# Side-chain swaps in a minibinder against an EVE domain protein

The target is an EVE domain-containing protein from Chloroflexota, or possibly one domain of it: MANNYWMIVQTEENYKITSDRGFDLVGLTKRQRKRAQRMEPEDRLLFYISGSRKWAASAYVESECFEDEEIIWESIGTRNEIYPYRAKIRKGIALKPDKYINGLELGPTLEYTKRWSPKLWYLAFVDTIHLLPQRDFNLIENEMRRTLKKKLVEVKAENDS

The starting design is a helical minibinder of 63 residues: MTPEEYVEMKKKQYSEILEKLAKNNPKRRDLILSHKKSLMRYIDDYPGDGLEAAKELVAWMRQ

Predicted starting complex, target first:
Amino acid sequence: MANNYWMIVQTEENYKITSDRGFDLVGLTKRQRKRAQRMEPEDRLLFYISGSRKWAASAYVESECFEDEEIIWESIGTRNEIYPYRAKIRKGIALKPDKYINGLELGPTLEYTKRWSPKLWYLAFVDTIHLLPQRDFNLIENEMRRTLKKKLVEVKAENDS
Amino acid sequence: MTPEEYVEMKKKQYSEILEKLAKNNPKRRDLILSHKKSLMRYIDDYPGDGLEAAKELVAWMRQ
């Protein structure tokens, strides 16, 4: 059983890099060293795209944190960020862009966001990594599963004769 | 004035408003200040959306 449920916050551009690599690696900022060092194999990840406020994918942590200076992700602004704290991961669910889970409905309902105004739930997600309650992770990942299964049910209904 | 200078001016204005609201409402002080901290960081990443969020936050805190 996974011990921790992490949410990784990425820009659209950096999520595309993660996705294009096939979800083999996650990188965290210098500021997030302590949280990165807490990640362990069998922890879970949830990918949130900050600009569009949508959940795009889930993953599994496969390694402990290690440090690397290879330039992979793009720095935001003038910070010169290289995301040096890394962990190997593997893909869980990865949605196509038109199926990303819009935060508008689920975002205000989370345990993690309950102290925030329903209109401003996304202000809770300003760090690049967050430790989520298991309930919140499961709610979102189950919505991803429901979205994938919705298309299959519609196709079966259409084809039944 | 540059767009960056404008955003910094607005950040300062909203920060002062939220600090005054926190001082005037001791029961909600910690809540207001934690929201202010997150708002300022959000504005740094998303200036347009962040300034809209600032308006909404002040309105919500005044209720």

The site is built mostly from target loops. A stretch from Arg115 to Asp127 mixes charged residues with the largely nonpolar Trp116, Leu120, Tyr122, Leu123 and Val126, while Ser50, Gly51 and Arg53 form a polar patch. The binder faces this surface with its second and third helices and the loop between them.

All structures and effects here are a prediction model's expectations, and real binding may differ. Each variant makes its swaps in the parent, the best binder design so far, and is compared with it.

1. What does p.His35Ser do in the binder's second helix? Computed binding goes up. The histidine rests against target Trp116, and the smaller serine keeps that contact while adding a hydrogen bond to target Arg115. The new bond plausibly accounts for the gain, and this variant becomes the parent.

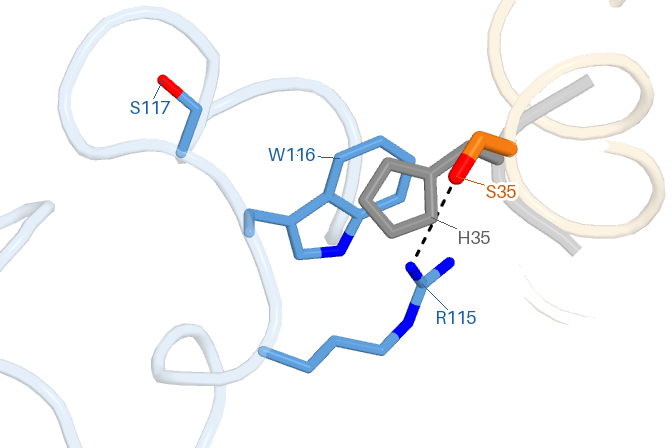
The p.His35Ser swap, with the old side chain in gray, the new one in orange, and target Arg115, Trp116 and Ser117 in blue. The close-ups each come from a single predicted structure, whose polar contacts are dashed; the text follows the consensus of the predictions, so the two can differ.

2. How does the binder respond to p.Tyr46Leu + p.Glu56Arg? Computed binding drops sharply. In the parent, Tyr46 in the binder's loop hydrogen-bonds to target Ser50 and the backbone of Gly51, while Glu56 in the third helix forms a salt bridge with target Lys119. Leucine's side chain cannot make those hydrogen bonds, and arginine reverses the charge. Either could matter, but the variant cannot be placed reliably on the target.

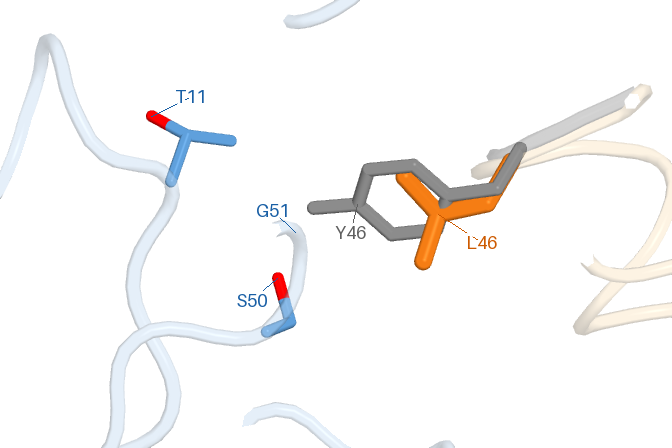
The p.Tyr46Leu swap near target Thr11, Ser50 and Gly51, with the variant overlaid on the parent's pose.

3. With target Arg115 nearby, what comes of p.Ser35Asp? The result is a large fall in computed binding. Aspartate does form a salt bridge with that arginine and still touches target Trp116, but the binder shifts. Its Arg41 leaves target Val126 and Asp127, and its Ser38 leaves Trp116. New contacts, including a salt bridge from binder Asp45 to target Arg31, apparently fail to compensate, so Ser35 stays.

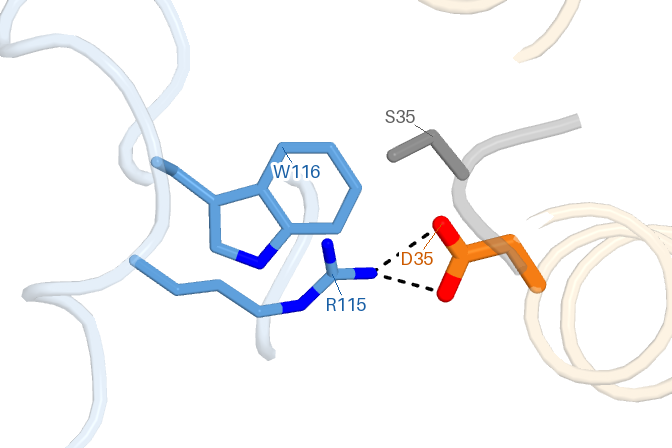
The p.Ser35Asp swap beside target Arg115 and Trp116.

4. What happens with p.Leu39Met + p.Asp49Phe? Computed binding goes far down. Binder Leu39 has no consistent target contact, whereas Asp49 in the third helix pairs with target Arg53. Trading that salt bridge for a bulky, uncharged ring seems the likelier cause, though the swaps are not separated and the variant's position is uncertain.

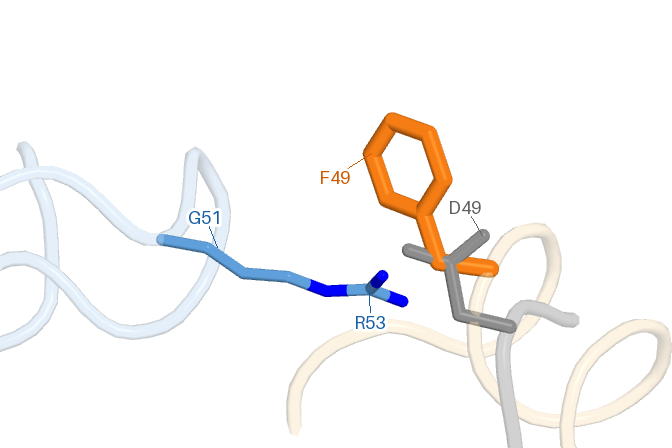
The p.Asp49Phe swap with target Gly51 and Arg53.

5. Which way does p.Ser38Asn move the prediction? Computed binding goes down. Ser38, in the binder's second helix, nestles against target Trp116 and Val126. Asparagine keeps both contacts and adds a hydrogen bond to the backbone of target Leu123, so the contacts alone do not explain the loss. The larger side chain may simply fit less comfortably.

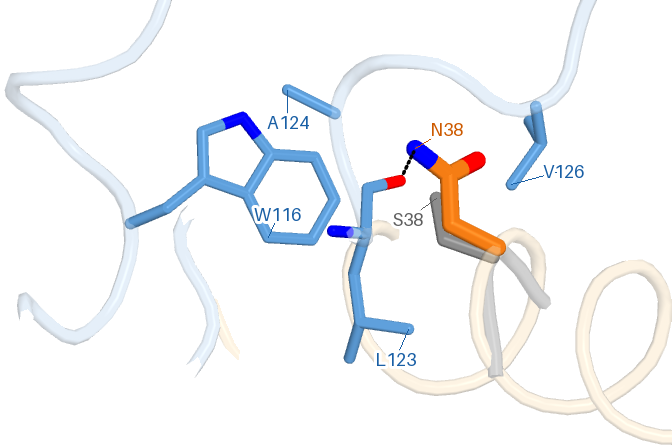
The p.Ser38Asn swap among target Trp116, Leu123, Ala124 and Val126.

6. What if p.Tyr46Glu puts a charge in the binder's loop? Predicted binding falls steeply. Tyrosine lies against target Ser50 and Gly51 and hydrogen-bonds to both, while glutamate only grazes Gly51. Being polar is apparently not enough to replace a broad ring tipped with a hydroxyl.

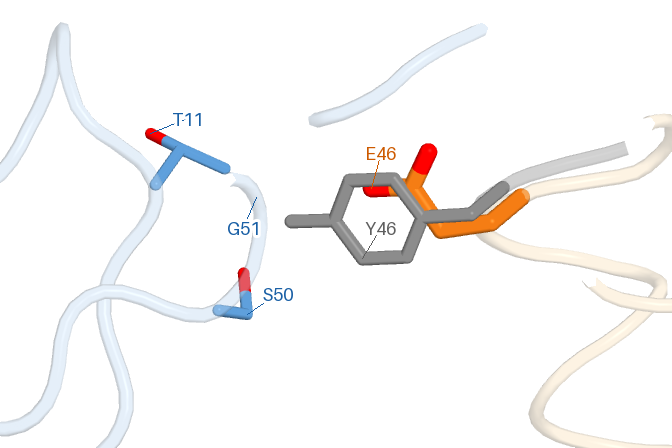
The p.Tyr46Glu swap near target Thr11, Ser50 and Gly51.

7. How does a hydrophobic side chain fare in p.Ser38Leu? It takes computed binding down a long way. Leucine touches target Trp116 and Val126 just as serine does, but binder Tyr46 loses its hydrogen bond to the backbone of target Gly51. Together with the asparagine result, this suggests a tight space where extra bulk can disturb contacts elsewhere.

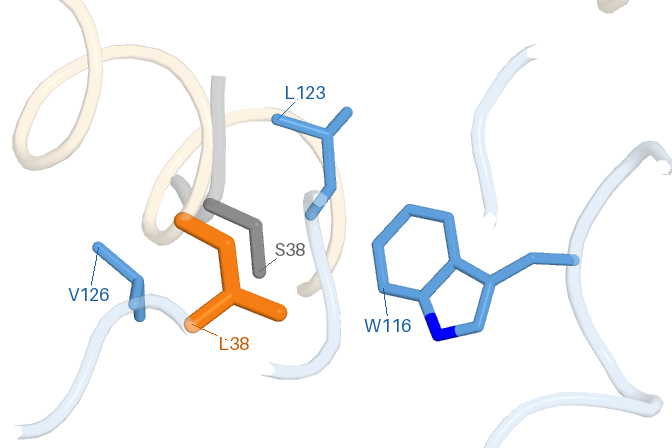
The p.Ser38Leu swap beside target Trp116, Leu123 and Val126.

8. What is the effect of p.Tyr46Phe + p.Leu57His? Computed binding is much lower, and no dependable arrangement of the complex emerges. Phenylalanine keeps the ring but lacks the hydroxyl for bonding to target Ser50 and Gly51. Histidine brings polarity to the third helix where binder Leu57 meets the nonpolar target Leu120. With both changed, the loss cannot be pinned on the hydroxyl alone.

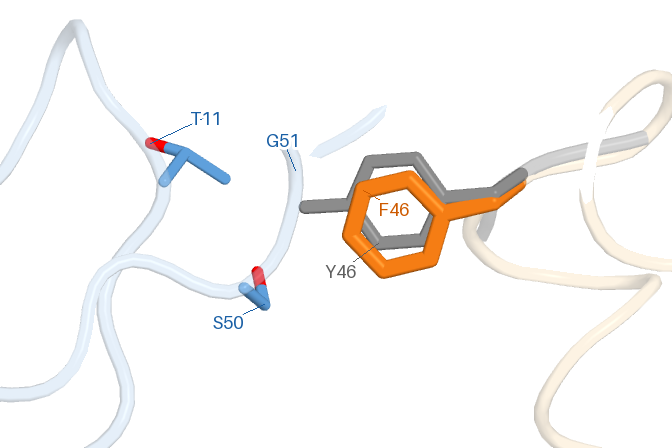
The p.Tyr46Phe swap with target Thr11, Ser50 and Gly51, the variant superimposed on the parent's pose.

9. Where does p.Tyr42Phe + p.Asp44Gly, in the second helix, leave the design? Its computed binding declines. Phenylalanine still lies against target Tyr122 and Leu123, but the tyrosine's hydrogen bond to target Arg53 and its contact with Val126 are gone. Binder position 44 has no lasting target contact before or after, yet glycine tends to loosen helices, so either swap may contribute.

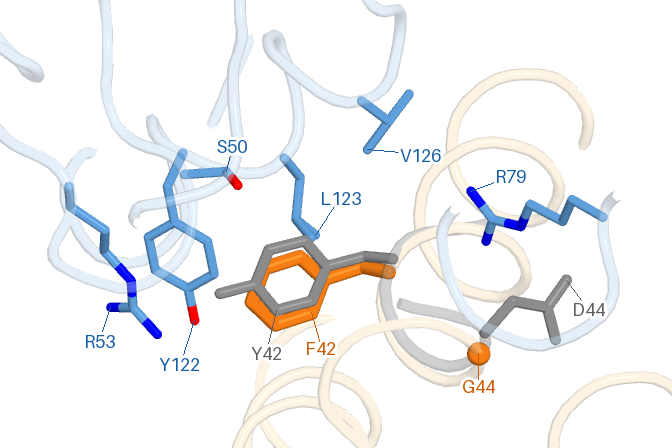
The p.Tyr42Phe + p.Asp44Gly swaps with target Ser50, Arg53, Arg79, Tyr122, Leu123 and Val126.

10. What follows when p.Tyr46Ile places a branched side chain in the loop? A large drop in computed binding follows. Isoleucine touches target Thr11 in place of Ser50 and Gly51, and binder Glu56 loses its salt bridge with target Lys119. Nonpolar contact seems a poor substitute for the tyrosine's hydrogen bonds, which may help position the whole binder.

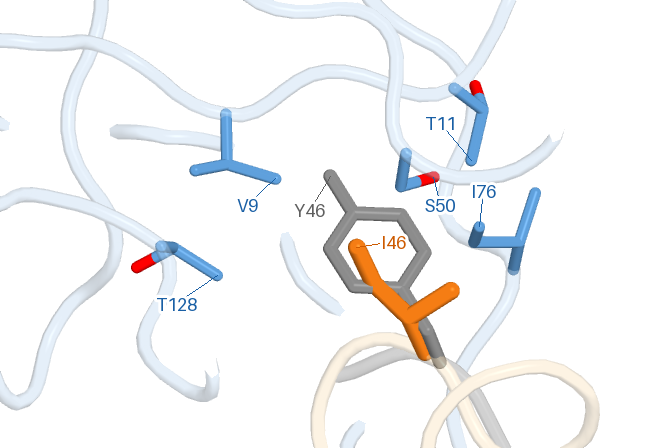
The p.Tyr46Ile swap among target Val9, Thr11, Ser50, Ile76 and Thr128, with the parent overlaid on the variant's pose.

11. How does p.Ser38Met + p.Tyr46Gln compare with the parent? Computed binding goes down heavily. Methionine adds bulk where serine meets target Trp116 and Val126, and glutamine removes the ring that lies on target Ser50 and Gly51. Earlier single swaps make both suspect, but the predicted complex is too uncertain to show what the new side chains touch.

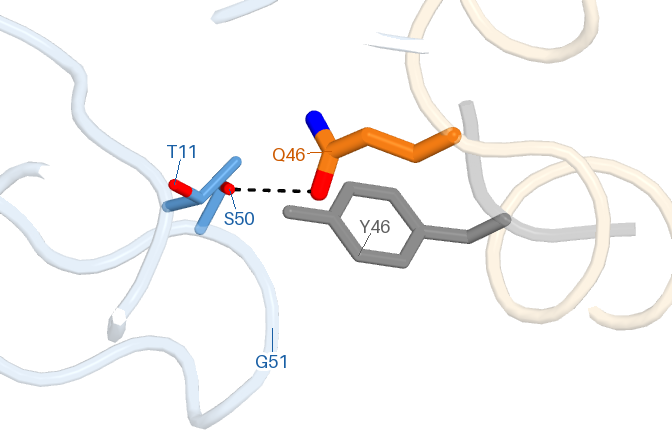
The p.Tyr46Gln swap near target Thr11, Ser50 and Gly51.

12. What does p.Glu56Val + p.Leu57Lys do in the third helix? It greatly lowers computed binding. Both original residues lean on target Leu120, and the glutamate also pairs with target Lys119. Valine cannot form that salt bridge, and lysine brings a positive charge to a nonpolar contact near the target's own lysine. These reasons remain inferences, since the variant finds no clear position on the target.

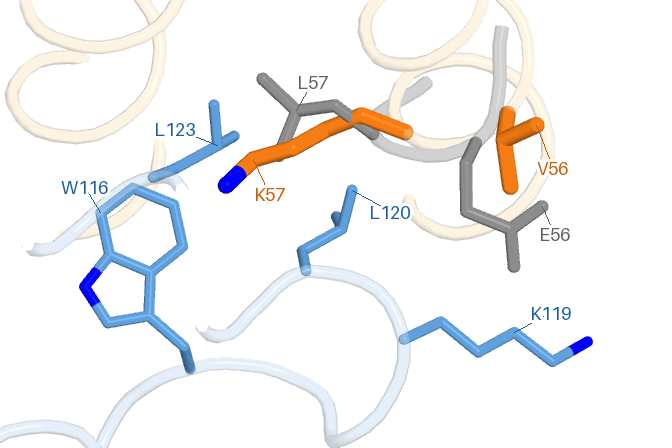
The p.Glu56Val + p.Leu57Lys swaps with target Trp116, Lys119, Leu120 and Leu123, the variant superimposed on the parent's pose.

13. What comes of reversing a charge with p.Asp45Arg? Computed binding goes down sharply. In the parent, Asp45 in the binder's second helix forms a salt bridge with target Arg79, whereas arginine merely brushes target Ile76. An attraction has probably given way to like charges that keep apart.

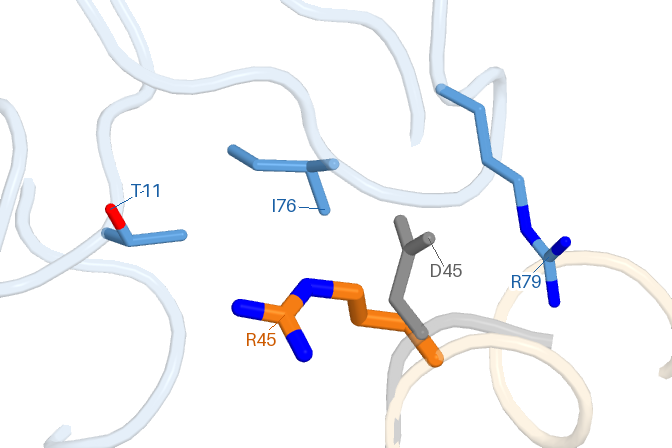
The p.Asp45Arg swap beside target Thr11, Ile76 and Arg79.

14. How does the interface take p.Arg41Phe + p.Glu56Arg? Expected binding falls far below the parent's. Binder Arg41, although close to the like-charged target Arg31, pairs with target Asp127 and hydrogen-bonds to the backbone of Val126. Phenylalanine only rests against Arg31, while the new Arg56 touches target Leu120 without bridging to Lys119. The binder also moves, gaining contacts with target Thr78 and Arg79, among others, as its Tyr42 leaves target Arg53 and Tyr122. Either swap could drive the change.

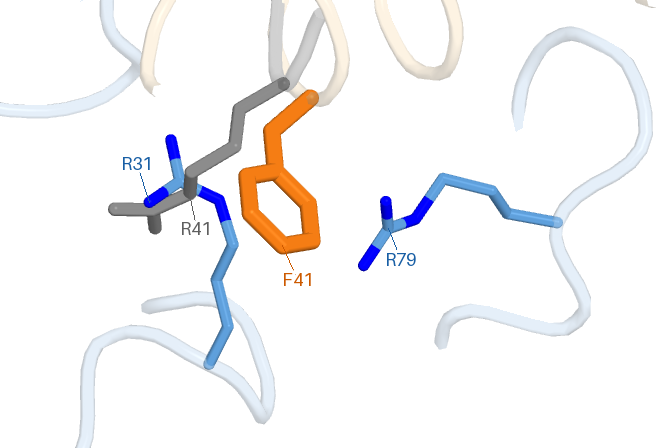
The p.Arg41Phe swap with target Arg31 and Arg79, the parent overlaid on the variant's pose.

15. What happens when p.Asp49Glu lengthens an acidic side chain by one carbon? Computed binding goes down by a wide margin. Both aspartate and glutamate form a salt bridge with target Arg53, so the contacts offer no explanation. Perhaps the longer, more flexible chain holds that pairing less favorably.

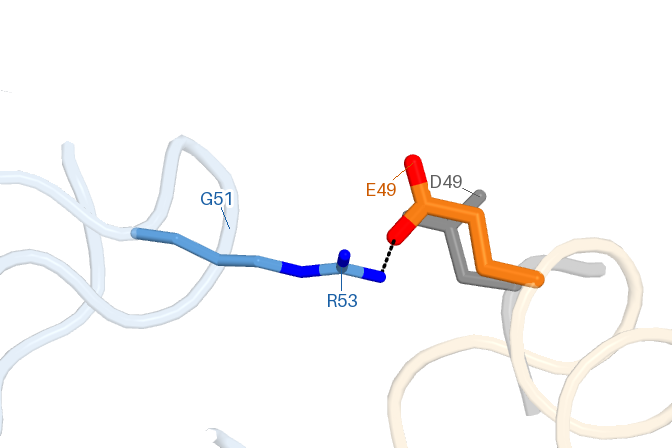
The p.Asp49Glu swap near target Gly51 and Arg53.

16. What is the effect of p.Ser35Gln + p.Met61Phe? Computed binding rises, and both swaps pass into the new parent. Glutamine stays against target Trp116 and hydrogen-bonds to the backbone of target Arg115. Binder position 61, in the third helix, has no regular target contact with either side chain. Elsewhere, binder Trp60 trades target Trp116 for Pro118, and binder Ala53 loses touch with target Tyr122. The gain may come from the backbone bond or from subtle repacking, so neither swap earns the credit alone.

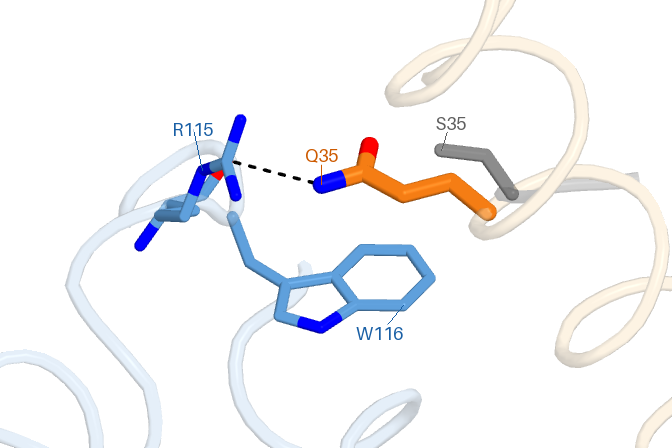
The p.Ser35Gln swap beside target Arg115 and Trp116.

17. How does this parent respond to p.Glu56Ile + p.Leu57Ile? Computed binding drops a great deal. Both isoleucines still touch target Leu120, but position 57 no longer reaches target Trp116. Binder Glu56 has no salt bridge in this parent, so a broken charge pair is not the explanation. The lost tryptophan contact may matter, as may two adjacent beta-branched residues, which suit a helix less well.

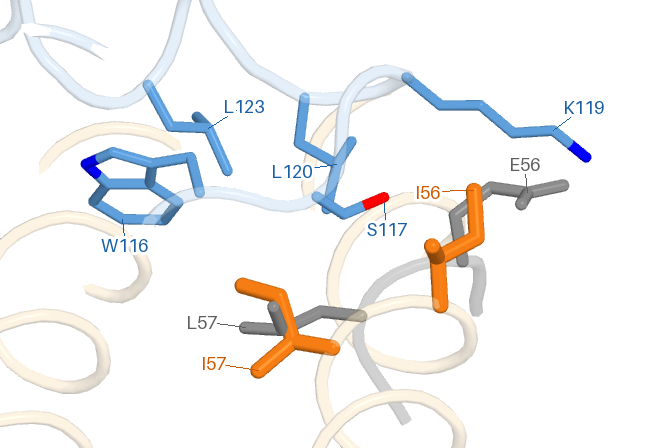
The p.Glu56Ile + p.Leu57Ile swaps among target Trp116, Ser117, Lys119, Leu120 and Leu123.

The best design overall is variant 16, which differs from the start by p.His35Gln + p.Met61Phe. Its computed binding is far above that of the starting design, and its interface is predicted with confidence.

Its sequence is: MTPEEYVEMKKKQYSEILEKLAKNNPKRRDLILSQKKSLMRYIDDYPGDGLEAAKELVAWFRQ

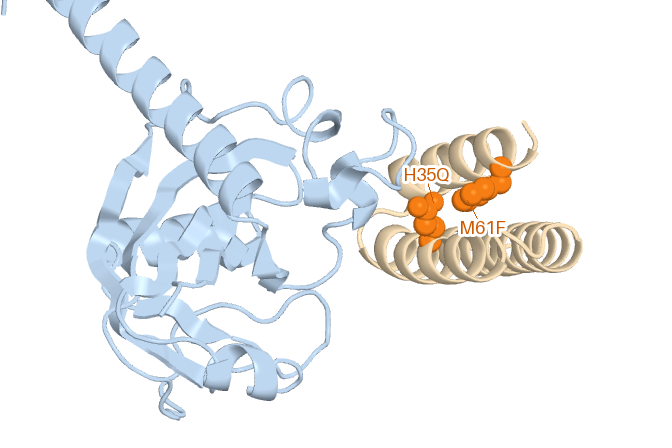
The whole final complex, with the target in pale blue, the binder in pale orange, and side chains that differ from the start as orange spheres.

On the binder's second helix, the predictions favor an uncharged hydrogen-bonding residue at position 35, facing target Arg115 and Trp116: serine, or glutamine in company with Phe61. They prefer a small serine at 38, against target Trp116 and Val126. In the loop, they strongly favor tyrosine at 46 for target Ser50 and Gly51. Aspartate is preferred to arginine at 45, near target Arg79, and even to glutamate at 49, opposite target Arg53.

Other preferences rest on paired swaps and are less certain. The predictions favor keeping binder Arg41 for target Val126 and Asp127, binder Tyr42 for target Arg53, Tyr122 and Leu123, and binder Glu56 and Leu57 against target Leu120. Binder Leu31, Ala53 and Trp60 complete the interface but are untested.

The changes to avoid, by these predictions, are added bulk at 38, a negative charge at 35, replacement of Tyr46, and reversal of the acidic residues that face the target's basic ones. An extra hydrogen bond or salt bridge does not ensure higher computed binding, so each swap is best judged by how the whole interface fits afterward.